Q: The target is a four helix bundle protein from Bacteroidota.

Target sequence: MATFKRIEEIEAWVLARNICKEIYAFTKQNDFSKDFDLVKQIRRSSGSVMDNIAEGFEREGKLEFIHFLSISKGSNSEVKSQLYRAFDQNYITQKQLDLLHFLCDKESKILSGLMKYLNSSDIKGIKFKKHHEPETKNHKPETKNHKPETKNQ

Starting binder sequence: MTIKENVREQQLAAYERAGGSMESYETEYIALDERLKQAVADEEDEDKADELSDIIDRTDSAMIDAYRAGKSPEGILNAVLAVLQ

Predicted complex (target, then binder):
């Protein structure tokens, strides 16, 4: 099981950052920029995806990390819903909606994969086990997409 | 024909249907991506479904990275095809 040393190594965070960049670009344009309430909501929701991954990354327990990842997944769903609202007001085109939804769907899959991986892995690479509970025997990590590494634990 | 070879042919066909414009290529890519994901859902052989799902994950990541780097449709296709060697 590999560990992440820096937030930039977490694929979900990297993609969330790119989605935020797209959201900021679109919300600065044309009539979209004039809908202050929707702009504020969608910038907040997309930022929450990014920030909750970062928050979970800095926590010591894997259950806490999973919890923050689930919050990020919920915020990502909010972004998808808000993009429909932007589309219905003609702030973005059908093609822009499809592209942004494609990115958000990929984000959701990455978040779910990471949560599943953390659920199925040994917890000795996450300090939760050292502070809270004895080791639970269920450590066969999911390795189809990547091979996480446990560092110094 | 392997799953990888089949996906490669479909990716090339999607690019060719797009006719060179970025907007058309985005549309064709996303439509193909939806069909491939449906094929995963419909596949009864768990190993084949897992293989196709992994290929989709890797090609989507390559597409997104190349798209964000500002690559042309041809540049994006090349990044996707590199995953499918």
């Amino acid at each position: 099981m590999a560990t992440f040393k820096r937030i930039e190594e977490i694929e979900a965070w990297v993609l969330a950052r790119n989605i935020c960049k797209e959201i900021y670009a679109f919300t600065k344009q044309n009539d979209f920029s004039k809908d202050f309430d929707l702009v504020k909501q969608i910038r907040r929701s997309s930022g929450s995806v990014m920030d909750n991954i970062a928050e979970g990354f800095e926590r010591e327990g894997k259950l806490e990390f999973i919890h923050f990842l689930s919050i990020s997944k919920g915020s990502n769903s909010e972004v998808k819903s808000q993009l429909y609202r932007a589309f219905d007001q003609n702030y973005i085109t059908q093609k822009q909606l499809d592209l942004l939804h494609f990115l958000c769907d990929k984000e959701s899959k990455i978040l779910s994969g990471l949560m599943k991986y953390l659920n199925s892995s040994d917890i000795k690479g996450i300090k939760f086990k050292k502070h809270h509970e004895p080791e639970t025997k269920n450590h066969k990590p999911e390795t189809k997409n990547h091979k996480p590494e446990t560092k110094n634990q | 024909m392997t799953i990888k070879e089949n996906v490669r042919e479909q990716q090339l066909a999607a690019y060719e249907r797009a006719g060179g414009s970025m907007e058309s290529y985005e549309t064709e890519y996303i439509a193909l991506d939806e069909r491939l994901k449906q094929a995963v859902a419909d596949e009864e052989d768990e190993d084949k479904a897992d293989e196709l799902s992994d290929i989709i994950d890797r090609t989507d990541s390559a597409m997104i990275d190349a798209y964000r780097a500002g690559k042309s449709p041809e540049g994006i296709l090349n990044a996707v095809l590199a995953v499918l060697q």

A: Every structure and every shift in binding described here is a computed prediction, not a measurement.

Q: True or false: changing the binder's glutamate 26 to leucine and threonine 27 to alanine is predicted to cost it some binding.

A: False; predicted binding rises greatly. In the binder's second helix, Glu26 only grazes the target's Leu99, whereas Leu26 rests against it. Position 27 just brushes the target's Lys95 with either side chain. Placing a hydrocarbon instead of a charge beside a leucine plausibly helps, although the two changes are not tested separately. Both are kept, and this variant becomes the template, the best design so far, on which further changes are made.

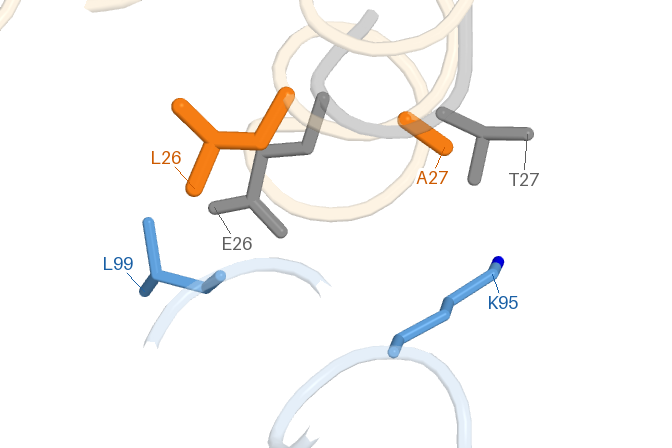
Glutamate 26 to leucine and threonine 27 to alanine, with old side chains in gray, new ones in orange, and the target's Lys95 and Leu99 in blue. Only one of the repeated predictions is pictured each time, with dashes for its possible hydrogen bonds; the description keeps to bonds found in a majority of the models.

Q: With aspartate 54 changed to tryptophan and methionine 63 to leucine, does the modelled binder still hold onto the target as well?

A: No, it is predicted to hold on far less well. Both positions lie in the binder's third helix. Met63 presses against the target's Phe102, while the shorter, branched leucine hardly reaches that ring. Neither Asp54 nor Trp54 has a lasting target contact. Looser packing around Phe102 may explain the loss, but the tryptophan could contribute too. The template stays as it is.

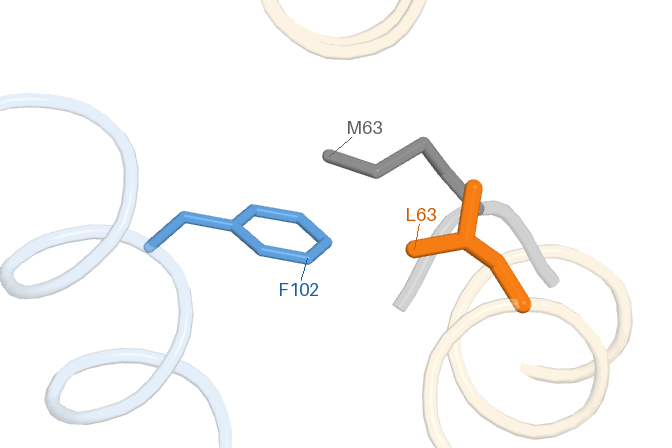
Methionine 63 to leucine, beside the target's Phe102.

Q: Suppose isoleucine 64 were changed to glutamine. Would predicted binding be poorer?

A: Yes, far poorer. Ile64, in the binder's third helix, nestles against the target's Phe102, Leu103 and Lys106. The variant cannot be placed reliably on the target, so its contacts are unknown. A polar amide probably suits this largely oily patch badly, since burying it means giving up hydrogen bonds to water. The template keeps Ile64.

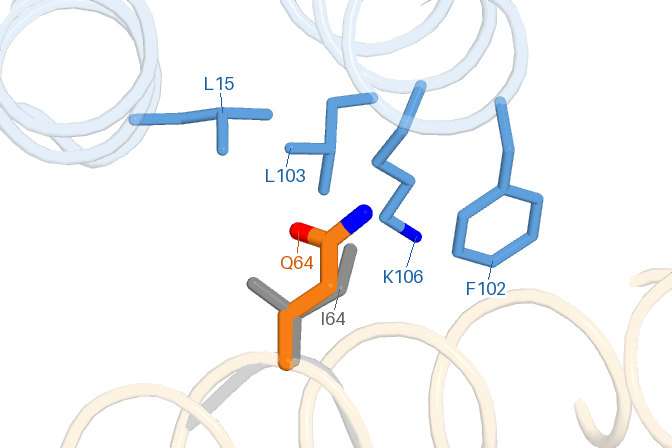
Isoleucine 64 to glutamine, overlaid on the template's pose near the target's Leu15, Phe102, Leu103 and Lys106.

Q: True or false: changing alanine 41 to glutamine and aspartate 60 to glutamine would lower predicted binding.

A: True, and by a large margin. Ala41, in the binder's second helix, has no consistent partner on the target, but Asp60, in the third, lies against the target's Phe102 and Lys106. The variant's position on the target is uncertain. Removing a negative charge next to that lysine is a possible cause, though the pair does not isolate it. Neither change is kept.

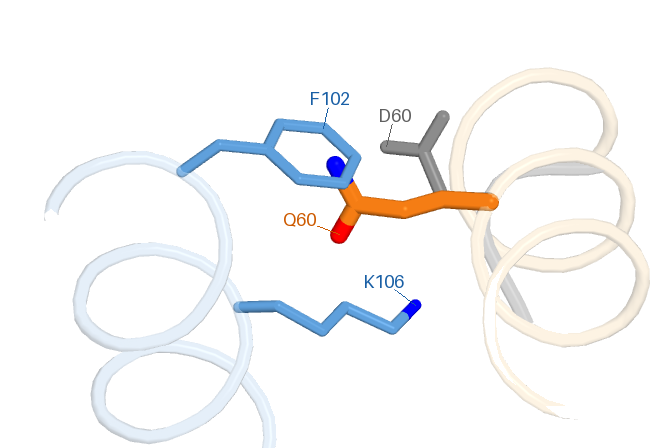
Aspartate 60 to glutamine, overlaid on the template's pose near the target's Phe102 and Lys106.

Q: Does a variant changing alanine 41 to glutamate and serine 53 to glutamate hold on as well in the predictions?

A: Yes, and even better. Ser53, in the binder's third helix, scarcely reaches the target's Lys109. Glutamate is longer and negatively charged, and forms a salt bridge with it. Position 41 has no stable target contact before or after. The bridge is a reasonable explanation, although a contribution from Glu41 cannot be excluded. Both changes enter the template.

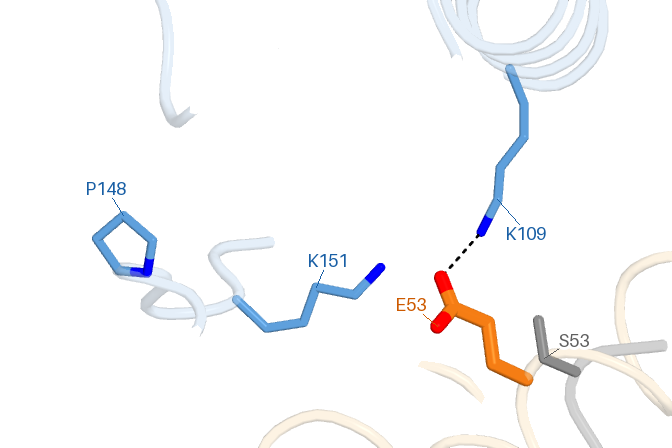
Serine 53 to glutamate, with the target's Lys109, Pro148 and Lys151.

Q: Suppose tyrosine 29 were changed to isoleucine and isoleucine 64 to serine. Would this be expected to make a poorer binder?

A: Yes, a much poorer one. In the template, Tyr29 from the second helix and Ile64 from the third both lean on the target's Phe102, and Ile64 also meets its Leu103 and Lys106. No dependable arrangement emerges for the variant. Losing an aromatic ring and putting a small polar residue at 64 probably strips away hydrophobic packing, but either change could be responsible. Both are dropped.

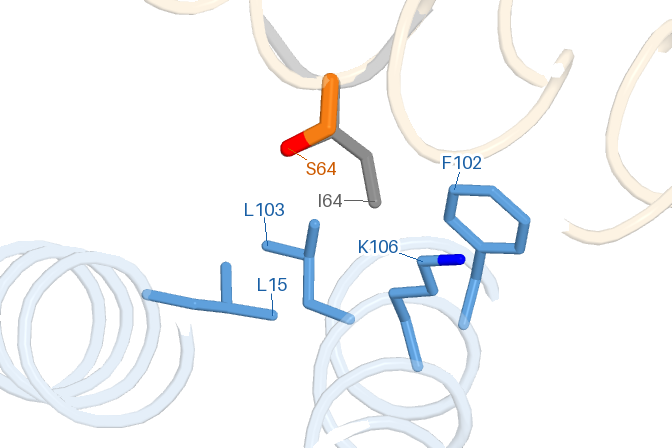
Isoleucine 64 to serine, overlaid on the template's pose near the target's Leu15, Phe102, Leu103 and Lys106.

Q: True or false: changing arginine 68 to lysine would cost the binder some predicted binding.

A: True, predicted binding is lost. At this position in the binder's third helix, both side chains sit against the target's Asn18, and both are positive. The contacts therefore do not explain the difference. The template is unchanged.

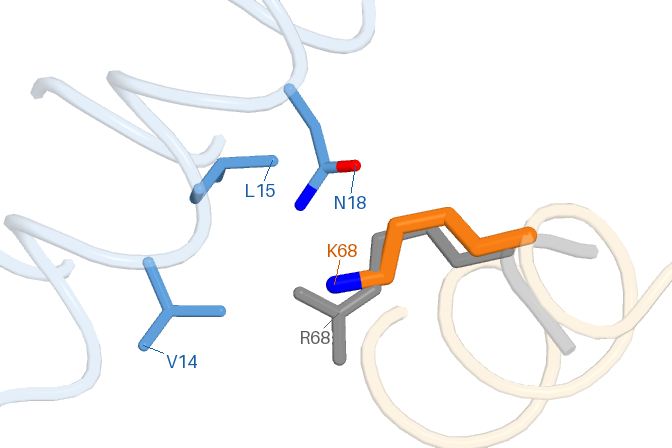
Arginine 68 to lysine, beside the target's Val14, Leu15 and Asn18.

Q: Does the modelled binder hold on as well as the template when glutamate 41 to leucine accompanies arginine 68 to lysine?

A: No, its predicted hold is far weaker. In the template, Arg68 meets the target's Asn18 and Glu41 has no regular target partner. The variant's placement is too uncertain to give contacts. Since Lys68 alone costs less, Leu41 seems to add to the damage, for reasons the interface does not reveal. Neither change is carried forward.

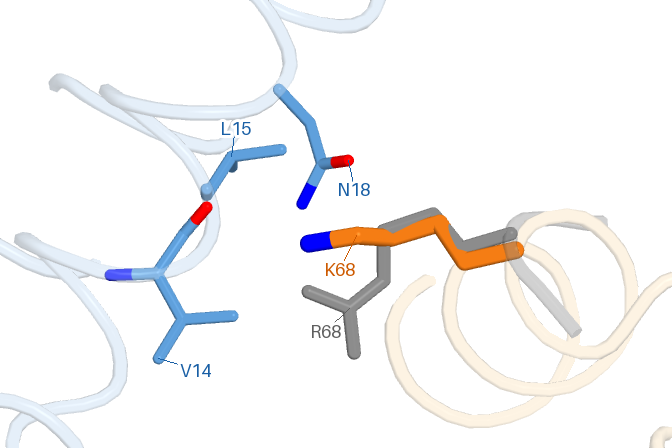
Arginine 68 to lysine, overlaid on the template's pose near the target's Val14, Leu15 and Asn18.

Q: Suppose arginine 68 were changed to phenylalanine. Would the prediction be a poorer binder?

A: No, a far better one. Phe68 retains arginine's contact with the target's Asn18 and also settles against its Glu22 and Leu103. The flat, uncharged ring seems to fill this site better than flexible, charged arginine or lysine, extending the hydrophobic packing that the binder's Ile64 makes with Leu103. This is the only change, so the gain belongs to it, and Phe68 joins the template.

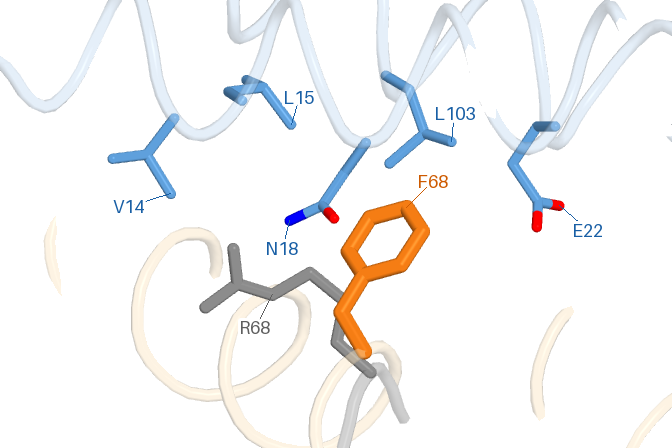
Arginine 68 to phenylalanine, among the target's Val14, Leu15, Asn18, Glu22 and Leu103.

Q: True or false: changing isoleucine 30 to methionine would weaken computed binding.

A: False; it stays about the same. From the binder's second helix, either hydrophobic side chain covers the target's Asp98, Leu99 and Phe102. Nearby, the binder's Glu23 gains a salt bridge with the target's Lys95, while the binder's Leu26 and Ala27 lose their packing against Leu99 and Lys95, respectively. These effects may cancel. The template keeps Ile30.

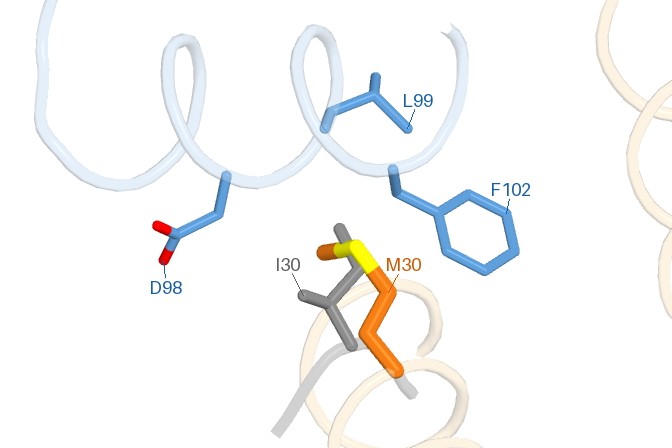
Isoleucine 30 to methionine, beside the target's Asp98, Leu99 and Phe102.

Q: Is a variant changing aspartate 42 to glutamate and lysine 48 to alanine expected to hold on as well as before?

A: Yes, about as well. These positions, in the binder's second and third helices respectively, make no persistent contact with the target in either form, which fits the lack of effect. Neither change is adopted.

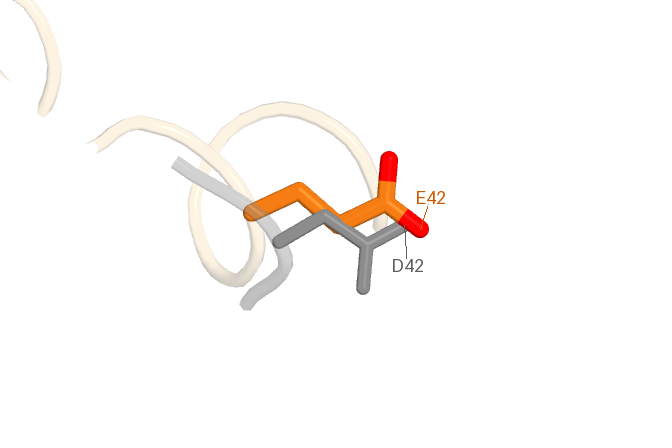
Aspartate 42 to glutamate, with no target residue near enough to be drawn.

Q: Suppose serine 24 were changed to asparagine. Would modelled binding suffer?

A: No, it is about as good as before. Ser24, in the binder's second helix, only skims the target's Lys95, whereas Asn24 forms a hydrogen bond with it. Such a bond may bring little because it replaces bonds that both partners could make with water. Ser24 stays.

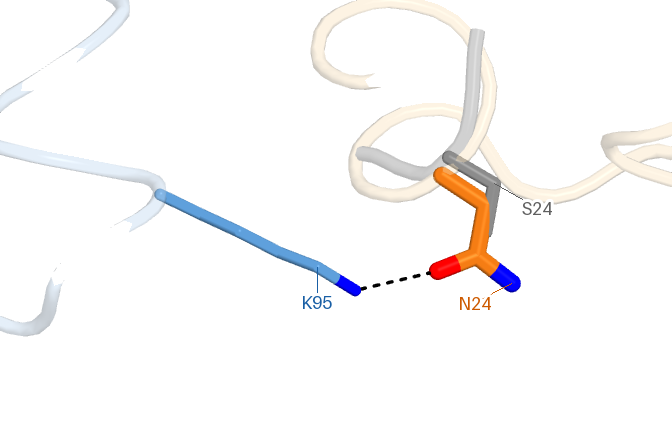
Serine 24 to asparagine, beside the target's Lys95.

Q: True or false: changing alanine 27 to serine and glutamate 34 to lysine would reduce predicted binding.

A: False; predicted binding is retained, although the binder shifts on the target. In this template Ala27 sits against the target's Lys95, and the similarly small serine does too. Glu34, also in the binder's second helix, has no firm target contact, and Lys34 only brushes the target's Asp98, without forming a salt bridge. The template takes neither change.

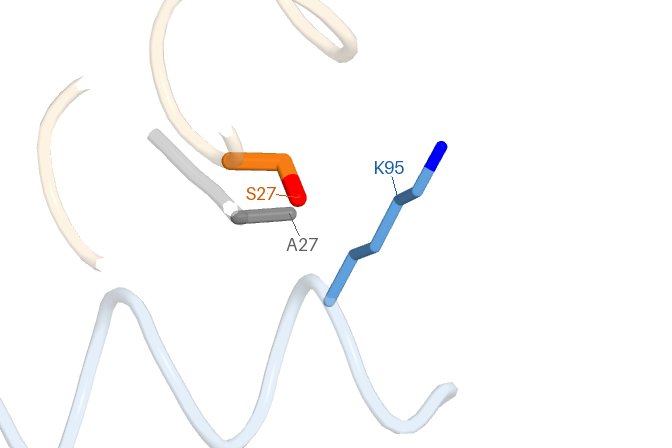
Alanine 27 to serine, beside the target's Lys95.

Q: Does the binder hold on as well in the predictions if alanine 27 to serine is paired with lysine 71 to serine?

A: Yes, much as before. Ser27 again preserves alanine's contact with the target's Lys95. Position 71 lies in a binder loop and does not engage the target steadily as lysine or serine. Both changes appear tolerated, but neither is kept.

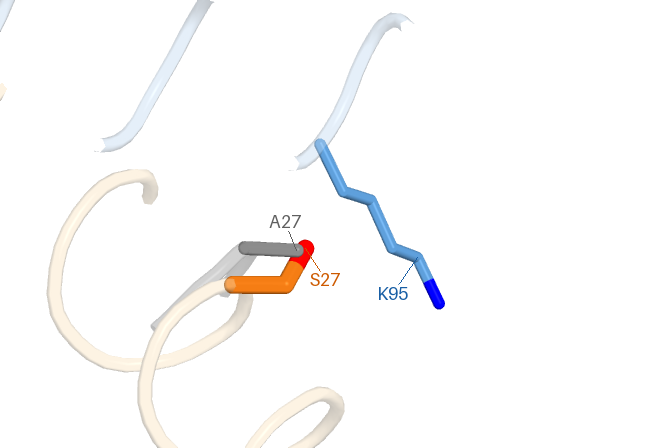
Alanine 27 to serine, shown with Lys95 of the target.

Q: Suppose aspartate 33 were changed to serine and glutamate 34 to lysine. Would poorer binding be expected?

A: No, predicted binding is about level. Asp33, in the binder's second helix, lies against the target's Phe102, which the smaller serine hardly touches. Position 34 has no settled contact either way. The hydrogen bond from the binder's Ser61 to the target's Glu11 also disappears, suggesting that neither it nor the Asp33 contact is essential here. The template remains the same.

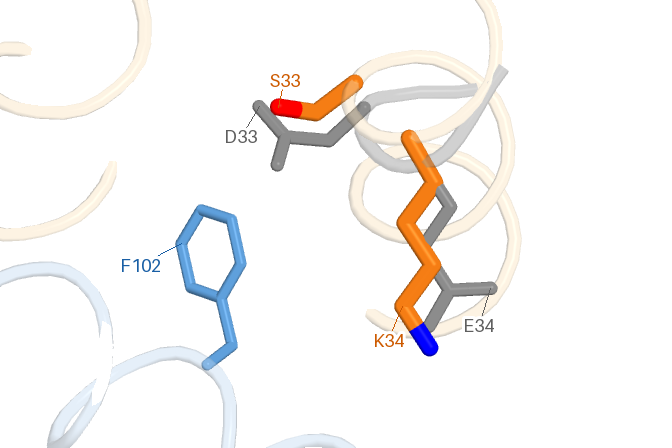
Aspartate 33 to serine and glutamate 34 to lysine, with the target's Phe102.

Q: True or false: changing aspartate 54 to glutamine and arginine 58 to glutamate would cost some computed binding.

A: False; it is roughly unchanged. Neither original residue, both in the binder's third helix, keeps up a contact with the target. Gln54 just grazes the target's Thr143, and Glu58 finds no steady partner. The binder's Asp57 ends up near the target's Glu142, but these like charges bring no evident net penalty. The changes are not carried forward.

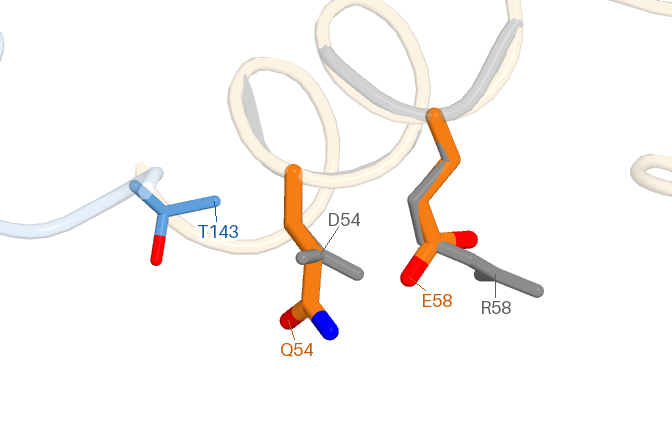
Aspartate 54 to glutamine and arginine 58 to glutamate, with the target's Thr143 and the template overlaid on the variant's pose.

Q: With glutamate 23 changed to serine and alanine 27 to serine, is the binder predicted to hold on as well?

A: Yes, about equally well. Glu23 and Ala27, in the binder's second helix, both rest on the target's Lys95. In the variant the binder shifts, and the serines make only glancing contact with that lysine. Close packing there thus appears to matter little. The template keeps Glu23 and Ala27.

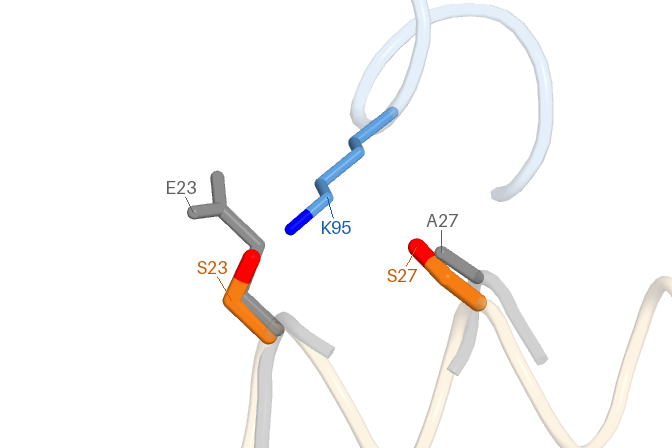
Glutamate 23 to serine and alanine 27 to serine, beside the target's Lys95.

Q: Which design comes out best overall?

A: It is the template carrying glutamate 26 to leucine, threonine 27 to alanine, alanine 41 to glutamate, serine 53 to glutamate and arginine 68 to phenylalanine. It is predicted to bind far better than the starting design, and its interface is modelled with confidence.

Its sequence: MTIKENVREQQLAAYERAGGSMESYLAEYIALDERLKQAVEDEEDEDKADELEDIIDRTDSAMIDAYFAGKSPEGILNAVLAVLQ

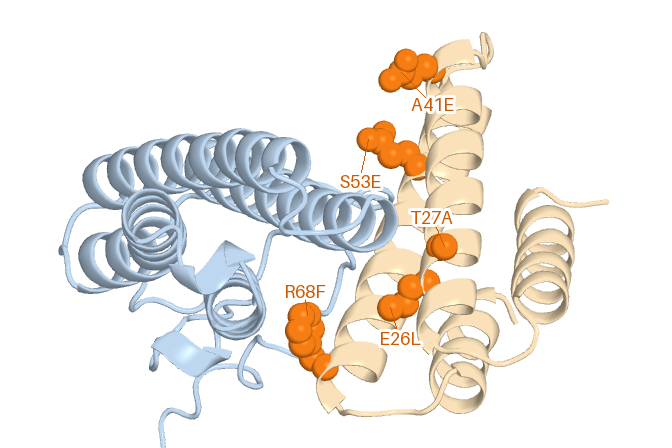
The whole final complex, with the target in pale blue, the binder in pale orange and the side chains that differ from the start as orange spheres.

Q: What does this target want from a binder?

A: The predictions favor hydrophobic cover for the target's Leu99, Phe102 and Leu103, supplied by the binder's second and third helices. The clearest evidence comes from single changes in the binder, which favor nonpolar isoleucine at 64 and aromatic phenylalanine at 68. Position 30 accepts isoleucine or methionine. Leu26, Tyr29 and Met63 complete the cover, though their support comes only from paired changes.

Beside that patch, the favored design sets acidic side chains against the target's lysines. The binder's Glu53 and Asp57 form salt bridges with Lys109, and its Asp60 lies against Lys106, although none is tested alone. Binder positions 23, 24 and 27, around the target's Lys95, tolerate the small polar replacements tried, and an extra hydrogen bond there brings no clear gain.

The predictions argue against a polar residue at binder position 64 and against lysine at 68. More tentatively, they also argue against replacing the binder's Asp60, or loosening the packing of its Tyr29 and Met63 around the target's Phe102.